Designing a nanobody against a Fis family transcriptional regulator

A tryptophan on a β-strand is the landmark of this site on a Fis family transcriptional regulator from Gammaproteobacteria. Beside it lie backbone groups available for hydrogen bonding, a largely hydrophobic helix face and several charged side chains. The structures and binding effects described here may be plausible, but all were computed, not measured.

Target sequence: MKKSEKKINNQLLKALTEACEASLERFDGFVWLTHFVNYSHFPDSLSVVCIFDTNRQLDNLRHSDNAGSMAQLIKQTLSAQGIEIKDINKHIRFDTEEACKKENAGKWNLRFNQRSAYH

Starting nanobody: EVQLVESGGGLVKPGGSLRLSCAASGFTFSTYIMAWFRQAPGKEREFVSAIYLRGRTQYADSVKGRFTISRDNAKNSLYLQMNSLRAEDTAVYYCAAMAPVGAGGEYEYWGQGTLVTVSS

The predicted pose of the binder on its target:
Amino acid sequence: MKKSEKKINNQLLKALTEACEASLERFDGFVWLTHFVNYSHFPDSLSVVCIFDTNRQLDNLRHSDNAGSMAQLIKQTLSAQGIEIKDINKHIRFDTEEACKKENAGKWNLRFNQRSAYH
Amino acid sequence: EVQLVESGGGLVKPGGSLRLSCAASGFTFSTYIMAWFRQAPGKEREFVSAIYLRGRTQYADSVKGRFTISRDNAKNSLYLQMNSLRAEDTAVYYCAAMAPVGAGGEYEYWGQGTLVTVSS
Repeated sequence: MKKSEKKINNQLLKALTEACEASLERFDGFVWLTHFVNYSHFPDSLSVVCIFDTNRQLDNLRHSDNAGSMAQLIKQTLSAQGIEIKDINKHIRFDTEEACKKENAGKWNLRFNQRSAYH
Repeated sequence: EVQLVESGGGLVKPGGSLRLSCAASGFTFSTYIMAWFRQAPGKEREFVSAIYLRGRTQYADSVKGRFTISRDNAKNSLYLQMNSLRAEDTAVYYCAAMAPVGAGGEYEYWGQGTLVTVSS
């Protein structure tokens, strides 16, 4: 990994760790998040996948404007690390442990590899 | 140096109970998602249970109602209480840890395992 890619990776992890910690406090059912990036097309390639426990908890997020609040939180933490994302909503995906359990036997690596939209 | 060390495995008769422990060191235990996996001879490793940072838990359908995962962040320890054990629970049980950010769904740290044998 090149020095510039390592710096970007460290900035991403710091920002998303802050976003994760805040999200654990603020959004019912949120449990973890991860990201995917192609450094050759950064920042446009950045994908942040936010994982909730149940489908109902995710549906509640979507019906309460809290998805927009979570997106703005992520944008703000990225900006604090010098990463400016023009349209954050194009970079955020949601999924659930319930769906992964039902569809992929709980195997997240399989689910992420099968769903190109997360990359 | 990260270490996850399982203990508490052994031979138990059907219907019996065992409590597994996992002692963790070398990372900030309280900031990791912790899980138990198991692998029976000739089978793929399978998910058993997980406990998240804020205490939510998840169980494989095959163990729900019989197994209870817990953690003690002050002692850097993960536990699995296994009740109503069956022959199909026979496996090597692994402790595993996943960061809640950037892991891509991959468990980063693994123990060496502890053998549980359920037999008459």

Numbering is sequential along each chain, not by an antibody scheme. In the starting model, binder Ile33 and Met98 lay against that tryptophan, target Trp32. CDR3 made backbone hydrogen bonds to target Leu33 and Thr34, while CDR2 reached target Leu24, Asp53 and Glu97. Each candidate was built on and compared with the reference, meaning the best design so far.

The first candidate combined Ile33→Asp in CDR1 with Tyr59→Leu in CDR2. The isoleucine had touched target Trp32, and the tyrosine had made a backbone hydrogen bond to target Lys101. The pair gave a large predicted loss, and no reliable binding pose emerged. Putting a carboxylate against an aromatic ring was a plausible cause, but neither substitution was tested alone.

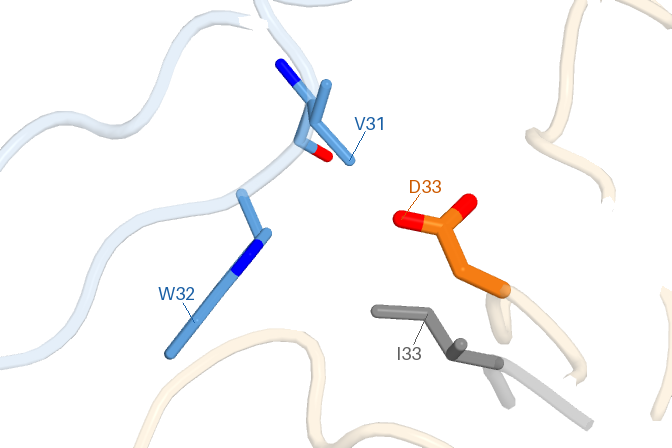
Ile33→Asp near target Val31 and Trp32, with the old side chain gray, the new one orange and target residues blue. Here and below, any dashes link polar atoms that lie close in one sampled model; the description keeps to bonds found in a majority of the models.

Met98→Tyr changed the CDR3 residue resting on target Trp32. The predicted loss was large. The complex could not be modelled with confidence, perhaps because a rigid ring could not follow the path of the flexible methionine.

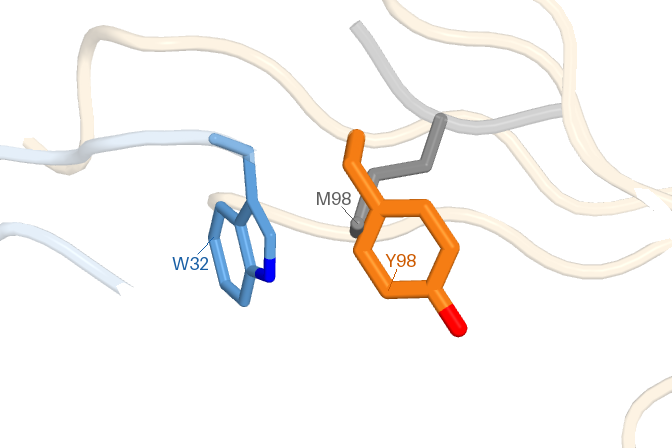
Met98→Tyr beside target Trp32.

Gly105→Glu added a charged side chain where CDR3 had only grazed target Trp32, Trp108 and Phe112. A large predicted loss followed, leaving the pose uncertain. These aromatic surroundings may have offered little room for a side chain and little compensation for a charge.

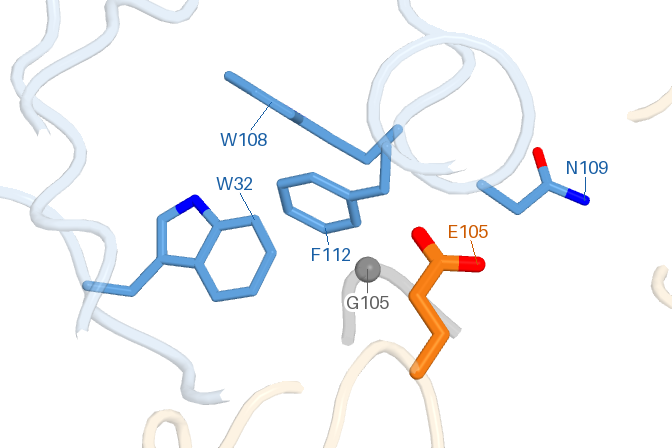
Gly105→Glu with target Trp32, Trp108, Asn109 and Phe112.

Met98→Trp exchanged the methionine against target Trp32 for an indole. This candidate showed a large predicted loss. There was no dependable pose to support stacking between the tryptophans, and the new ring may simply have been the wrong shape for the space.

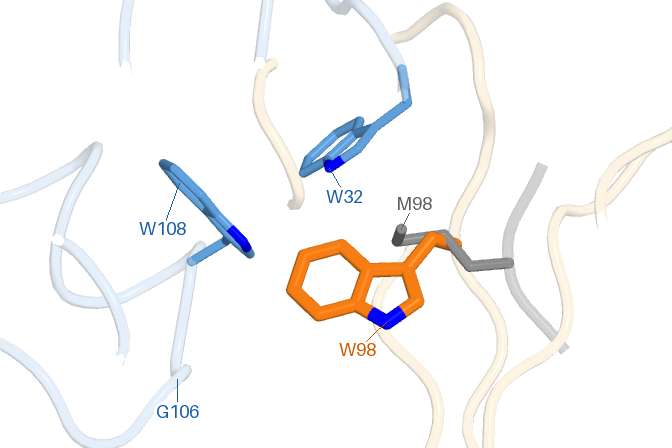
Met98→Trp near target Trp32, Gly106 and Trp108.

Gly105→Met put an uncharged, flexible side chain on the glycine that skimmed target Trp32, Trp108 and Phe112. The result was a large predicted loss, with no convincing placement of the nanobody. Since glutamate had fared similarly, the likelier problem was added bulk or the loss of glycine's backbone freedom, rather than charge alone.

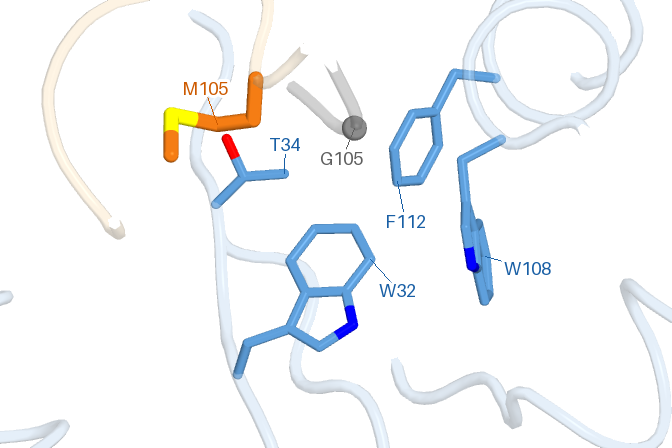
Gly105→Met laid onto the earlier design's pose, with target Trp32, Thr34, Trp108 and Phe112.

Met98→Leu offered target Trp32 a hydrophobic partner of about the same size as the one it had. It produced a large predicted loss and no trustworthy pose. Leucine is branched and has less reach than methionine, which suggested that hydrophobicity alone was insufficient here.

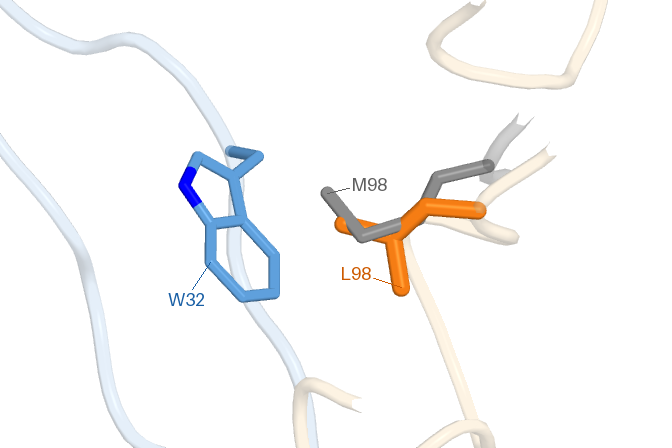
Met98→Leu next to target Trp32.

Tyr52→Trp enlarged a CDR2 ring that had contacted target Val31 and Glu97 and hydrogen-bonded to the latter. The model returned a large predicted loss and could not settle on a binding arrangement. The wider indole may have crowded its neighbours.

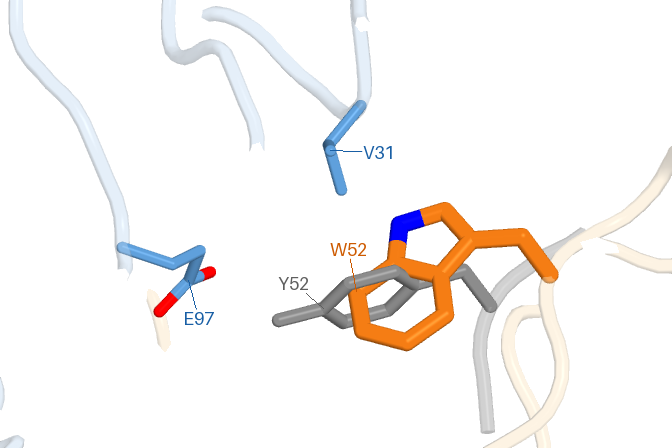
Tyr52→Trp with target Val31 and Glu97.

Gly104→Leu altered a CDR3 residue whose backbone hydrogen-bonded to target Thr34. A large predicted loss resulted. With the pose unresolved, one possible explanation was that the loop passed too close to the strand, or turned too tightly, to accept leucine.

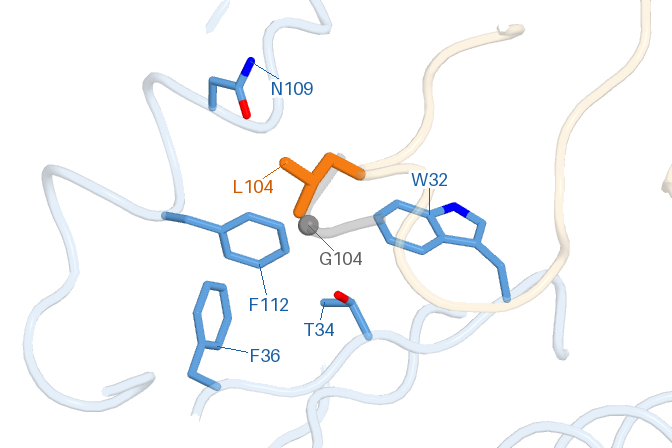
Gly104→Leu among target Trp32, Thr34, Phe36, Asn109 and Phe112.

Leu53→Ile moved the branch point of a CDR2 side chain lying against target Leu24. This brought a predicted gain, and the candidate became the reference. Isoleucine kept the Leu24 contact, while binder Pro100 picked up target Cys20 and binder Gln58 stopped packing against target Glu97. A small adjustment in how the nanobody sat on the helix may have been responsible.

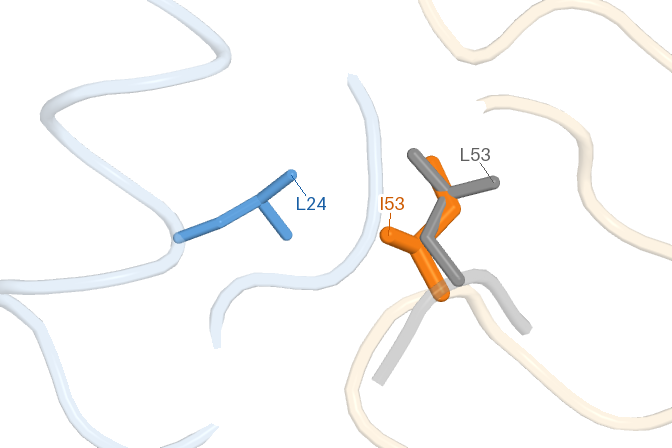
Leu53→Ile beside target Leu24.

Gly102→Ser added a small polar side chain where the CDR3 backbone paired with that of target Leu33. Against the new reference, the predicted loss was large. The serine hydrogen-bonded to target Thr34 and paired with the backbone of target His35 instead of Leu33. Binder Gly104 also gained a backbone bond to His35, and binder Gly105 one to Thr34. The loop appeared to have slipped along the strand, so the added bonds probably reflected a poorer alignment.

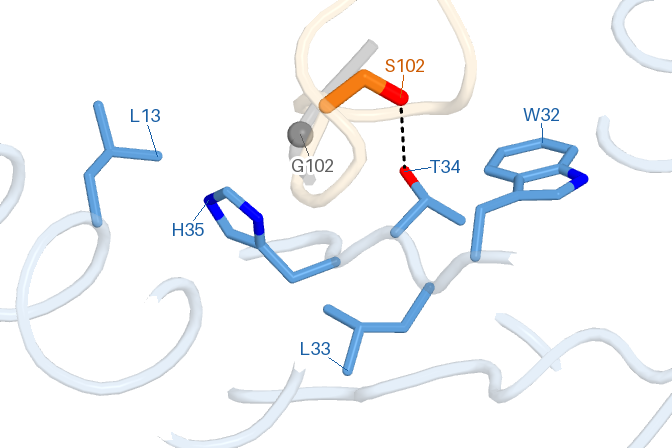
Gly102→Ser with target Leu13 and the strand from Trp32 to His35.

The next candidate paired Tyr52→Phe with Gly102→Ser, changing both the ring that met target Val31 and Glu97 and the glycine bonded to target Leu33. Together they gave a large predicted loss. Phenylalanine retained only Val31, and binder Gln58 lost a hydrogen bond to target Asp53. Serine kept the Leu33 pairing and added a backbone bond to target Thr34. Because serine alone had already been costly, the loss could not be pinned on phenylalanine.

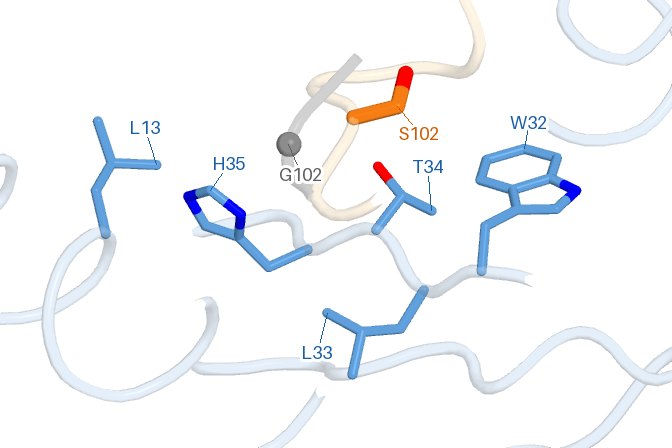
Gly102→Ser in the double substitution, near target Leu13, Trp32, Leu33, Thr34 and His35.

Met98→Arg replaced the methionine on target Trp32 with a long, positively charged side chain. The outcome was a large predicted loss. Arginine still lay against Trp32, and binder Pro100 now touched it too, so contact alone was not enough. The cost of partly burying a bulky charged group may have outweighed any attraction to the ring.

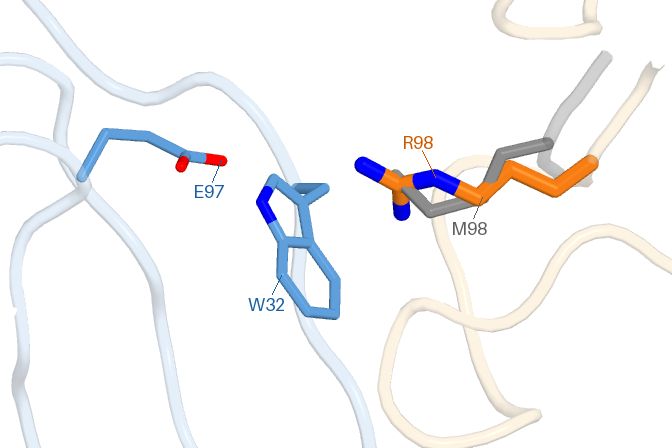
Met98→Arg with target Trp32 and Glu97.

Thr31→Ser removed a methyl group from a CDR1 residue that had no persistent contact with the target. A predicted gain made this the reference, now carrying Ser31 and Ile53. Serine made no lasting contact either, so the contacts did not explain the improvement.

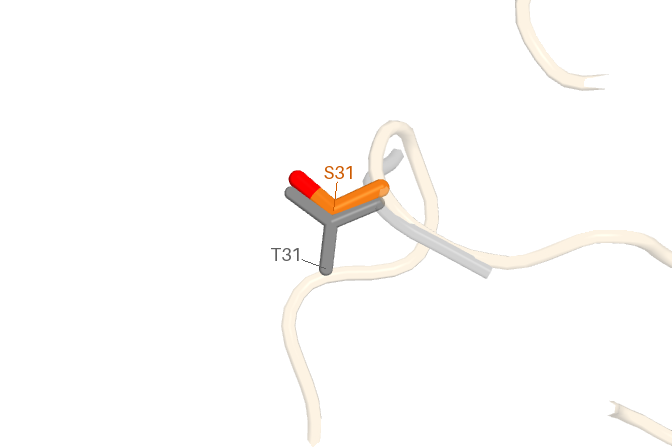
Thr31→Ser, with no target residue close enough to be drawn.

Tyr52→Phe was then combined with Arg56→Asn in CDR2. The tyrosine had touched target Val31 and hydrogen-bonded to target Glu97, while the arginine rested against target Asp53, by now without its original salt bridge. The combination yielded a predicted gain, and both substitutions entered the reference. Phenylalanine gave up the hydrogen bond but contacted target Val31, Trp32 and Glu97. Asparagine both touched and hydrogen-bonded to target Asp53, while binder Arg54 lost its salt bridge to target Glu25. Broader aromatic packing and a compact polar contact may have outweighed the lost bonds, though neither substitution could be credited alone.

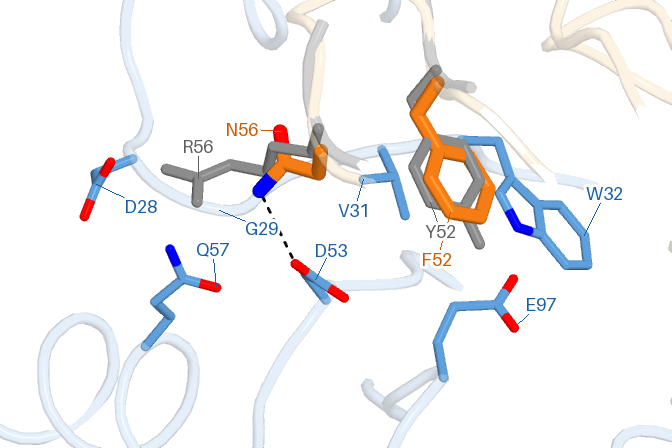
Tyr52→Phe and Arg56→Asn with nearby target residues, including Val31, Trp32, Asp53 and Glu97.

Gly102→Ser was tried on this updated reference, where the glycine still paired with target Leu33. Predicted binding was essentially unchanged, and glycine stayed. Serine preserved the Leu33 pairing, added a backbone bond to target Thr34 and touched target Trp32, as did binder Pro100. Its cost apparently depended on the rest of the nanobody. Keeping the Leu33 pairing could not be the whole explanation, since the earlier double substitution had kept it too.

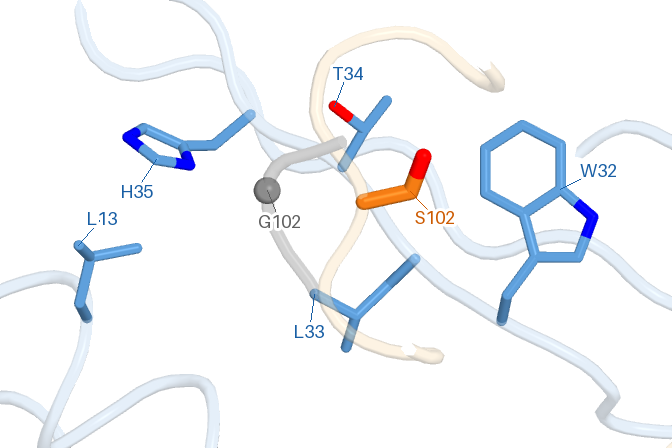
Gly102→Ser on the updated reference, beside target Leu13 and Trp32 through His35.

Pro100→Lys and Val101→Phe changed adjacent CDR3 residues. The proline had touched target Cys20 and paired with the backbone of target Leu33, while the valine nestled among target Leu16, Thr17, Cys20 and Leu33. The candidate suffered a large predicted loss and had no credible pose. Lysine may have loosened the loop, or phenylalanine may have overfilled the valine's niche, but the effects could not be separated.

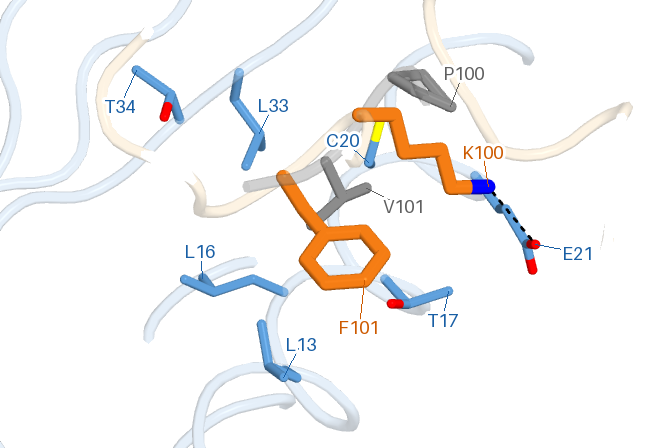
Pro100→Lys and Val101→Phe facing target residues including Leu16, Thr17, Cys20 and Leu33.

Ala99→Ser added a hydroxyl to a CDR3 residue without any sustained target contact. It led to a large predicted loss. Serine itself still lacked a steady partner, but binder Val101 and Gly104 gained backbone bonds to target His35, and binder Gly102 gained one to target Thr34. Meanwhile, binder Asn56 and Gln58 lost their hydrogen bonds to target Asp53, and binder Tyr59 lost its bond to target Lys101. A reshaped CDR3 may have tilted CDR2 away from its partners.

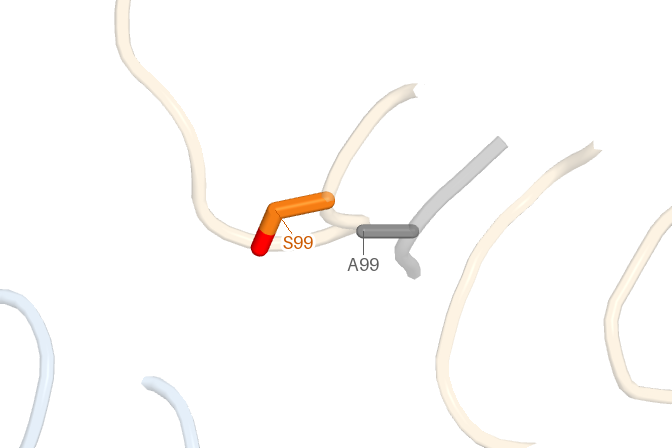
Ala99→Ser, with no target residue near enough to show.

The best design overall carried Thr31→Ser, Tyr52→Phe, Leu53→Ile and Arg56→Asn. It showed a large predicted gain over the starting nanobody, and its interface was modelled with confidence.

Final nanobody: EVQLVESGGGLVKPGGSLRLSCAASGFTFSSYIMAWFRQAPGKEREFVSAIFIRGNTQYADSVKGRFTISRDNAKNSLYLQMNSLRAEDTAVYYCAAMAPVGAGGEYEYWGQGTLVTVSS

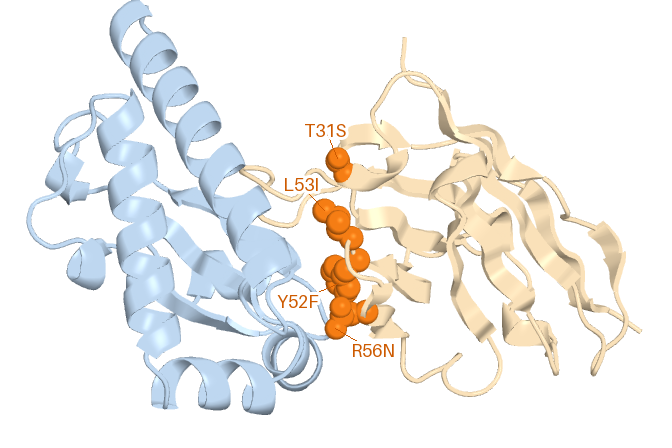
The final complex, with the target pale blue, the binder pale orange and the side chains that differ from the start as orange spheres.

Taken together, the predictions favored a binder that surrounded target Trp32 with well-fitted hydrophobic side chains: Ile33, Phe52 and the slender Met98. They also favored a CDR3 backbone bonded to target Leu33 through Pro100 and Gly102, and to target Thr34 through Gly104, with binder Val101 tucked against the helix. In CDR2, the preferred arrangement put isoleucine at position 53 against target Leu24 and the neutral amides of Asn56 and Gln58 against target Asp53. Binder Tyr59 and Asp61 held target Lys101 through a backbone hydrogen bond and a salt bridge, and serine was preferred at binder position 31 for no evident structural reason.

The predictions argued against aromatic, branched or charged replacements for binder Met98, tryptophan at position 52, and bulky side chains at Gly104 or Gly105. They also disfavored serine at 99 and the paired changes tried at 33 and 59 and at 100 and 101, while serine at 102 was neutral at best. Extra hydrogen bonds along the target strand did not by themselves improve predicted binding. The predicted gains came from modest changes in CDR1 and CDR2 that left the CDR3 sequence intact.